# Designing a minibinder for ribosomal protein bS16

Our target is small ribosomal subunit protein bS16.

Here is its sequence: MAVKIRLKRMGAKKSPFYRIVVADSRSPRDGRFIETVGTYNPVAKPAEVKIDEELALKWLQTGAKPSDTVRNLFSSQGIMEKFHNAKQGK

And here is the minibinder we start from: SSEVARELADVFRSMSPAVRRSVASQLLAAVRRGRREGNVGGANMQVIEENLKTADEETENQLDDLLALLDELEDRPEAIIDVLEEVLQ

A model of the two together, with the target as the first chain:
Amino acid sequence: MAVKIRLKRMGAKKSPFYRIVVADSRSPRDGRFIETVGTYNPVAKPAEVKIDEELALKWLQTGAKPSDTVRNLFSSQGIMEKFHNAKQGK
Amino acid sequence: SSEVARELADVFRSMSPAVRRSVASQLLAAVRRGRREGNVGGANMQVIEENLKTADEETENQLDDLLALLDELEDRPEAIIDVLEEVLQ
Repeated sequence: MAVKIRLKRMGAKKSPFYRIVVADSRSPRDGRFIETVGTYNPVAKPAEVKIDEELALKWLQTGAKPSDTVRNLFSSQGIMEKFHNAKQGK
Repeated sequence: SSEVARELADVFRSMSPAVRRSVASQLLAAVRRGRREGNVGGANMQVIEENLKTADEETENQLDDLLALLDELEDRPEAIIDVLEEVLQ
């Protein structure tokens, strides 16, 4: 089963806040998700990114594929570098 | 899917003509650049974040809708381009 990490809009319509969620790649955008690994507020100045690094790394190591947007967020937080180093160092 | 692409077009159609033209033009360039660089989602995200810096509340909501839809469509850049070209006509 393919698992993706993607953005999900927070509950209220017209909210600029996102959850970064782990979901089955075939789930609808507004469908069920497995869990939340962070939040993203693009309207904050500077843009606010809060990610549970250990949880994000766990999912990456199990093969979850981040969307391009999530990958950029993970990269901005150093998570992709840590993930790549862990794969190479093992 | 065509459903998400239709939603994308609808958001652009809800924008004022000036905002629609500006944002759609920026995204068209970004999607084409992102395809060349293998990072469509990142290129689109950069456009959205830049536009959010100066957006009023209504435009913020529209840009937020775009970000979510563009994230879902990032692996289908031709669908994004088709919508952008359509709304720029």

Every structure and effect on binding that I describe is computed, not measured in a laboratory.

## The binder's helices 3 and 4

We begin with E49M. This variant, modelled in complex with the target, is seemingly a weaker binder. Glu49, on the binder's helix 3, hydrogen-bonds to the target's Tyr40. Methionine has no carboxylate to keep that bond, which may be why the variant cannot be placed confidently. The starting sequence remains our working design.

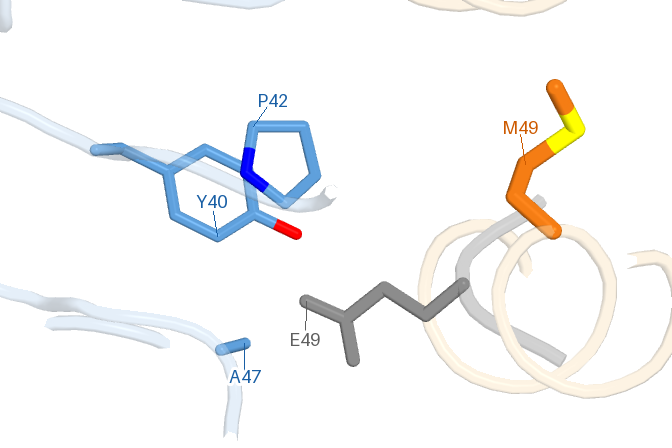
E49M is laid onto the earlier pose near target Tyr40, Pro42 and Ala47, with the old side chain gray, the new one orange and target residues blue. Each close-up shows one of several predicted models, with close polar atoms joined by dashes; the description keeps to bonds found in a majority of the models.

Should the binder carry E74K, its affinity is predicted to fall. Glu74, on helix 4, rests against the target's Ser67 and Asp68 and hydrogen-bonds to the Asp68 backbone. With two acids so close, you might expect lysine to help. But no reliable complex emerges, perhaps because lysine cannot accept that hydrogen bond.

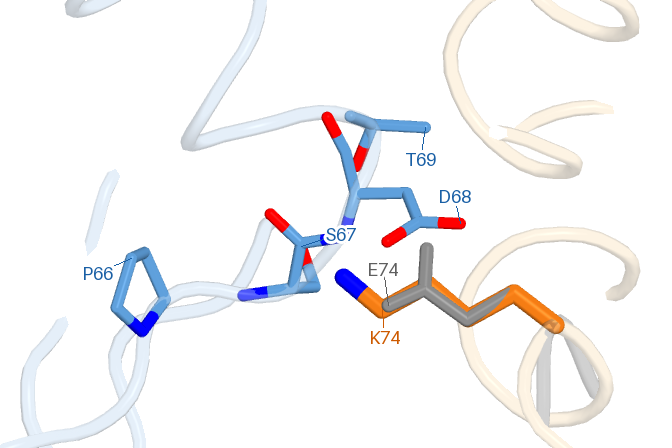
E74K is overlaid on the earlier pose beside target Ser67, Asp68 and Thr69.

Next comes A68N, and the verdict is a predicted loss. The binder's Ala68, also on helix 4, lies against the target's Tyr18. A polar amide may be a poor partner for that ring, though the variant's placement is too uncertain to tell.

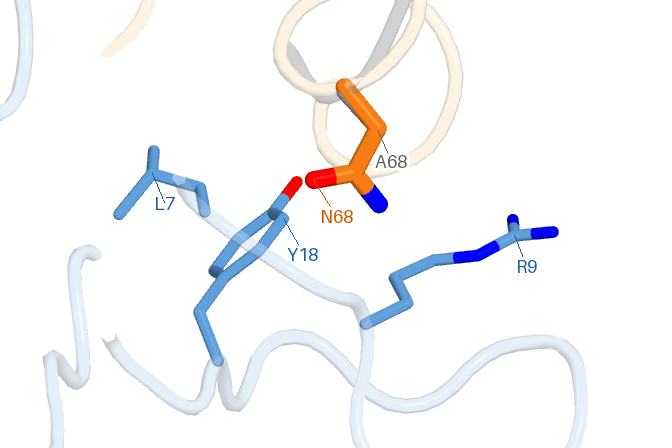
A68N is superimposed on the earlier pose near target Leu7, Arg9 and Tyr18.

For L67Y, predicted binding is lower. The binder's Leu67 makes nonpolar contact with the target's Tyr18 and Pro42. With tyrosine we get no dependable structure, and I suspect the larger, stiffer side chain fits badly there.

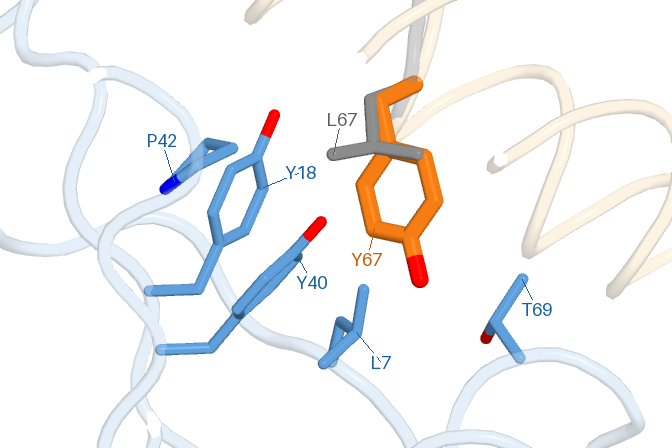
L67Y is set on the earlier pose among target Leu7, Tyr18, Tyr40 and Pro42.

## Around the target's Ser67 to Asn72

With D71E, computed target engagement improves on the working design. Asp71, on helix 4, touches the target's Leu7 and Thr69 and hydrogen-bonds to Ser67 and Thr69. Glutamate keeps the packing and the Ser67 bond, but trades the Thr69 bond for one to the Leu7 backbone. Its extra methylene presumably supplies the reach to that strand. Elsewhere, binder Asp64 gains a salt bridge to target Arg9, and binder Glu74 a hydrogen bond to target Thr69. We carry D71E forward.

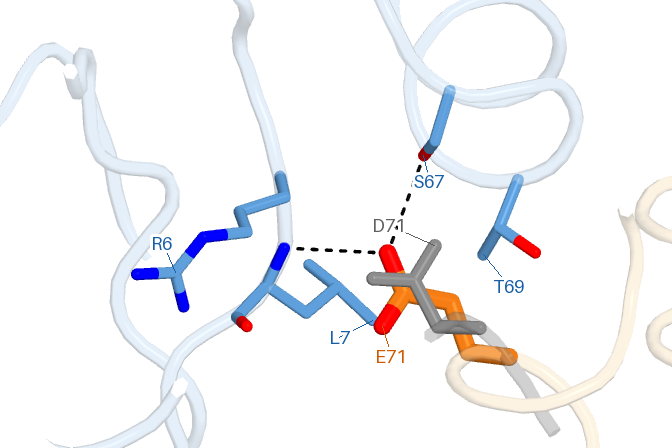
D71E is shown with target Arg6, Leu7, Ser67 and Thr69.

The E74D variant, modelled with the target, appears to bind more weakly. The binder's Glu74 now bonds to both the target's Thr69 and its Asp68 backbone. Aspartate keeps the charge on a shorter arm, but without a trustworthy pose, the contacts cannot explain the loss.

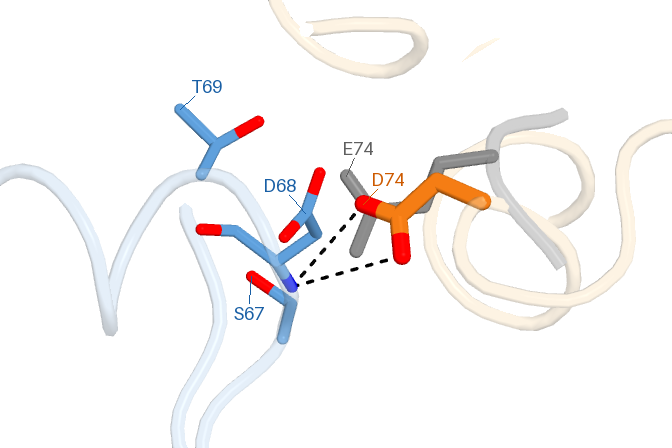
E74D appears beside target Ser67, Asp68 and Thr69.

If the binder carries N39G, its expected affinity drops. Asn39, in a binder loop, hydrogen-bonds to the target's Asn72. Glycine removes that side chain and makes a backbone more flexible, and either could account for the uncertain docking that follows.

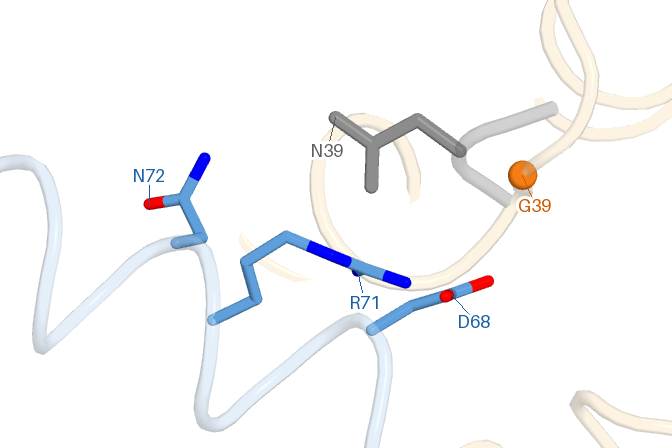
N39G is drawn with target Asp68, Arg71 and Asn72.

Now take E71W, which comes out as a predicted loss. A bulky indole cannot reproduce the bonds from binder Glu71 to the target's Ser67 and Leu7 backbone. The complex is left unresolved, and I infer that this spot prefers a slim hydrogen-bond acceptor.

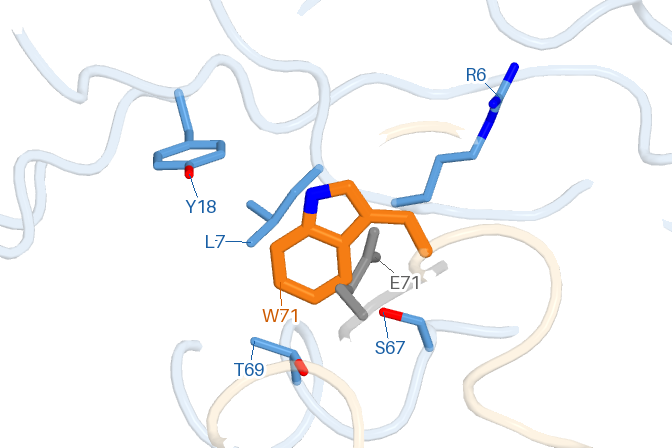
E71W is seen among target Arg6, Leu7, Tyr18, Ser67 and Thr69.

For E74H, computed binding is far lower, and no convincing arrangement appears. Like lysine, histidine removes the carboxylate through which the binder meets the start of the target's helix at Asp68. Exposed backbone amides at such helix ends generally welcome negative charge, which may explain both results.

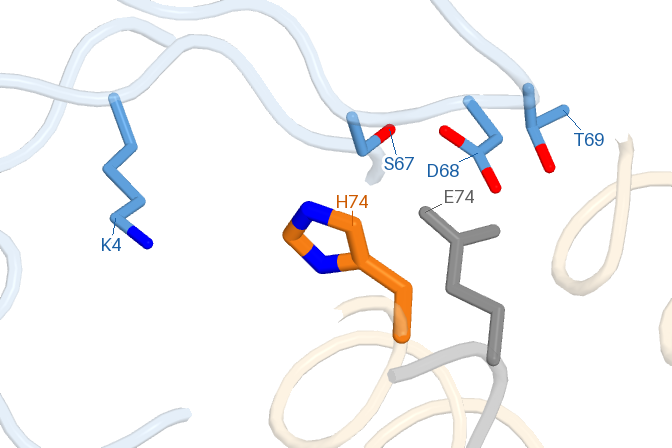
E74H is pictured with target Lys4, Ser67, Asp68 and Thr69.

## Helix 3 and the target's Pro42 loop

The mutation K53H reduces modelled engagement relative to the working design. The binder's Lys53 only grazes the target's Lys45 at this stage, yet histidine leaves the whole pose in doubt. So faint a contact does not explain the result.

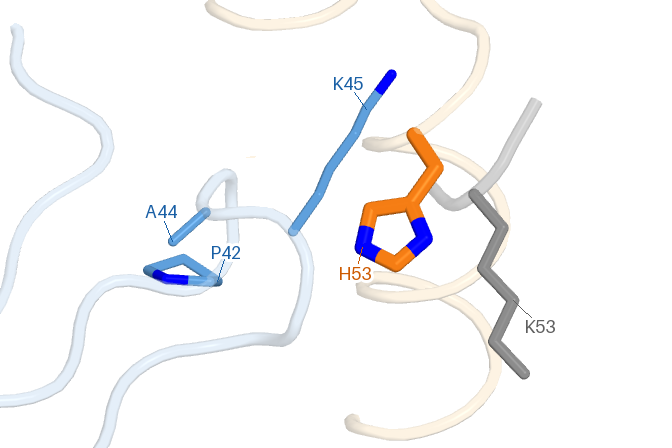
K53H is shown near target Pro42, Ala44 and Lys45.

Modelled in the complex, L52Y looks like a far weaker binder. The binder's Leu52 nestles against the target's Pro42 and Val43, while the tyrosine variant finds no clear position. As at position 67, an aromatic ring may be too much for a site that accommodates leucine. Our working design still carries only D71E.

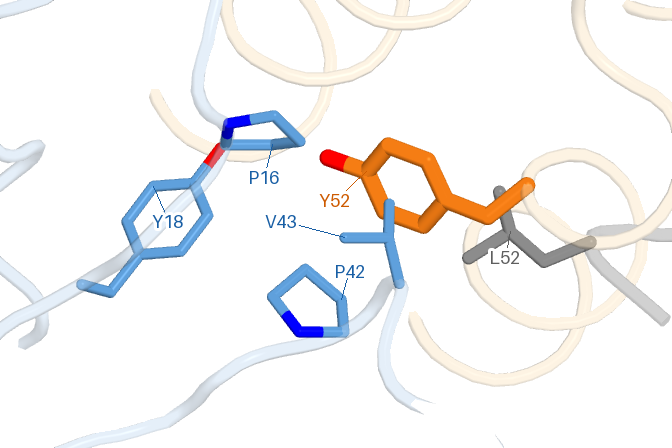
L52Y appears with target Pro16, Tyr18, Pro42 and Val43.

## Helix 4 along the target's Arg9, Tyr18 and Arg29

Give the binder D64A, and its predicted affinity rises sharply. Look at what Asp64 has: a salt bridge to the target's Arg9, packing against Pro16 and Tyr18, and both side-chain and backbone hydrogen bonds to Tyr18. Alanine keeps the backbone bond and simply rests against Arg9 and Pro16. Meanwhile, binder Asn61 gains a hydrogen bond to target Arg9, and binder Leu67 loses touch with target Pro42. Plausibly, stripping water from the aspartate costs more than its polar contacts repay. We keep D64A.

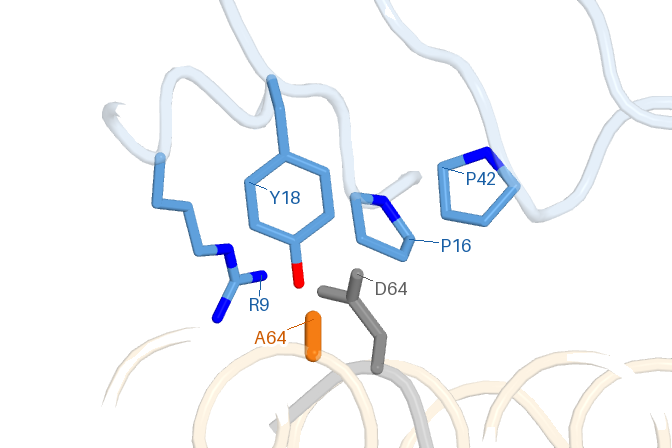
D64A is drawn among target Arg9, Pro16, Tyr18 and Pro42.

One position along we have D65Y, and the verdict is a large predicted loss. The binder's Asp65 forms a salt bridge with the target's Arg9, whereas tyrosine merely leans on it. Binder Asn39 and Asn61 also lose their hydrogen bonds, and new contacts, including a salt bridge from binder Glu60 to target Lys45, do not compensate. The target's Arg9 apparently still needs an acidic partner.

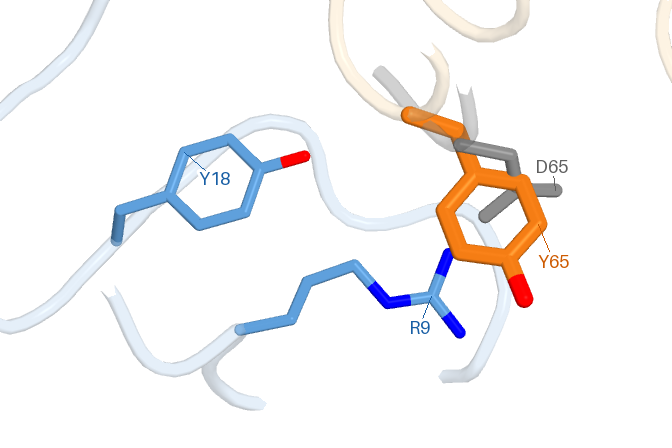
D65Y is seen beside target Arg9 and Tyr18.

For A68L, predicted binding is far higher. By now the binder's Ala68 hardly reaches the target's Tyr18. Leucine spans target Leu7, Arg9 and Tyr18, and binder Leu52 picks up target Pro16. This looks like nonpolar bulk filling an empty space. That would also fit the loss with polar asparagine, although that trial uses an earlier design. A68L joins the working design.

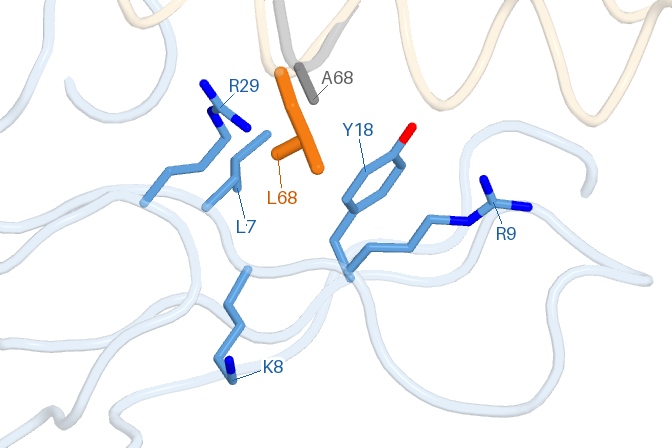
A68L is pictured with target Leu7, Lys8, Arg9, Tyr18 and Arg29.

With E72Q, computed engagement falls below that of the working design. The binder's Glu72 makes a salt bridge to the target's Arg29. Glutamine still touches and hydrogen-bonds to that arginine, so the missing charge is the likely cause, though binder Leu52 also slips off target Pro16. We stay with glutamate.

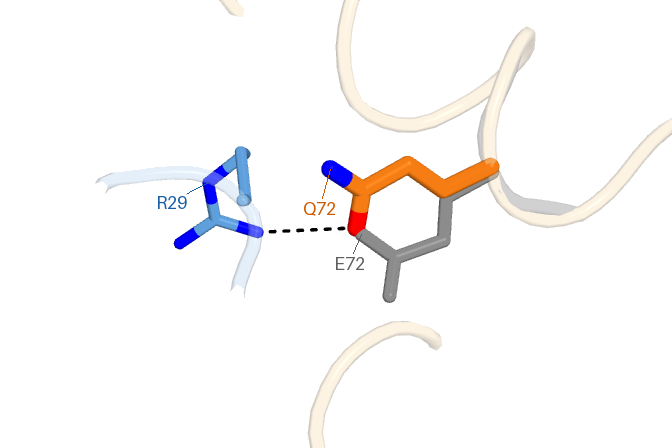
E72Q is shown next to target Arg29.

## Beside the target's Asp68

We return to E74D, now modelled alongside D64A+A68L+D71E, and the variant is seemingly a stronger binder. Aspartate preserves the packing against the target's Ser67 and Asp68, the bonds to the Asp68 and Thr69 backbone, and the bond to the Thr69 side chain. What disappears is the close approach to Asp68's negative charge, and binder Glu49 also gains contact with target Pro42. Why does the same mutation lose earlier? Perhaps D64A+A68L seats helix 4 so that the shorter acid can make these bonds with less repulsion. We keep it.

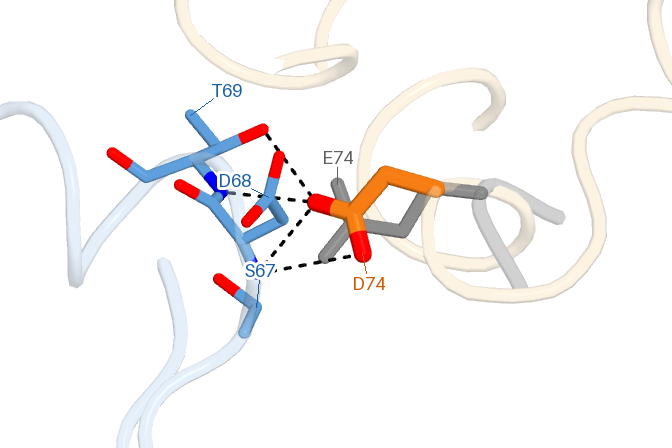
E74D is drawn in this setting with target Ser67, Asp68 and Thr69.

## The interface as a whole

The best design overall carries D64A+A68L+D71E+E74D. It is predicted to bind far better than the starting design, and its interface is modelled with confidence.

Here is its sequence: SSEVARELADVFRSMSPAVRRSVASQLLAAVRRGRREGNVGGANMQVIEENLKTADEETENQLADLLLLLEELDDRPEAIIDVLEEVLQ

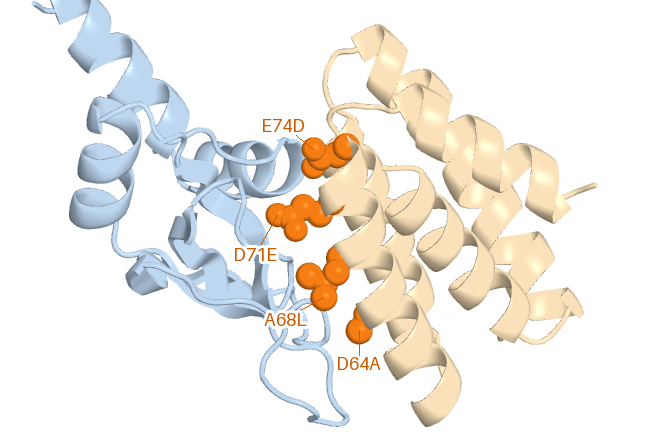
The whole final complex shows the target in pale blue and the binder in pale orange, with the side chains of D64A+A68L+D71E+E74D as orange spheres.

So what does this target want? The predictions favor a binder whose helix 4 carries much of the interface, with a nonpolar centre. That means a small alanine at 64, facing the target's Arg9 and Pro16, and leucines at 67 and 68, covering its Leu7 and Tyr18.

Around that centre, they favor well-placed acids. The binder's Asp65 and Glu72 pair with target Arg9 and Arg29, and its Glu71 reaches the target's Leu7 backbone. An acid at 74 meets the start of the target's helix, with aspartate preferred only in the design that already has Ala64 and Leu68.

Beyond helix 4, they favor keeping the binder's polar Asn39 and Glu49 for target Asn72 and Tyr40, and its Leu52 for target Pro42 and Val43. The binder's Glu7, Val40, Gly41 and Met45 also make contacts, but no trial tests them.

They disfavor aromatic rings at binder positions 52, 65, 67 and 71, histidine at 53, aspartate at 64, asparagine at 68, and removing the negative charge at 65, 71, 72 or 74. And they suggest that a conservative mutation that loses once deserves another trial after the interface has changed.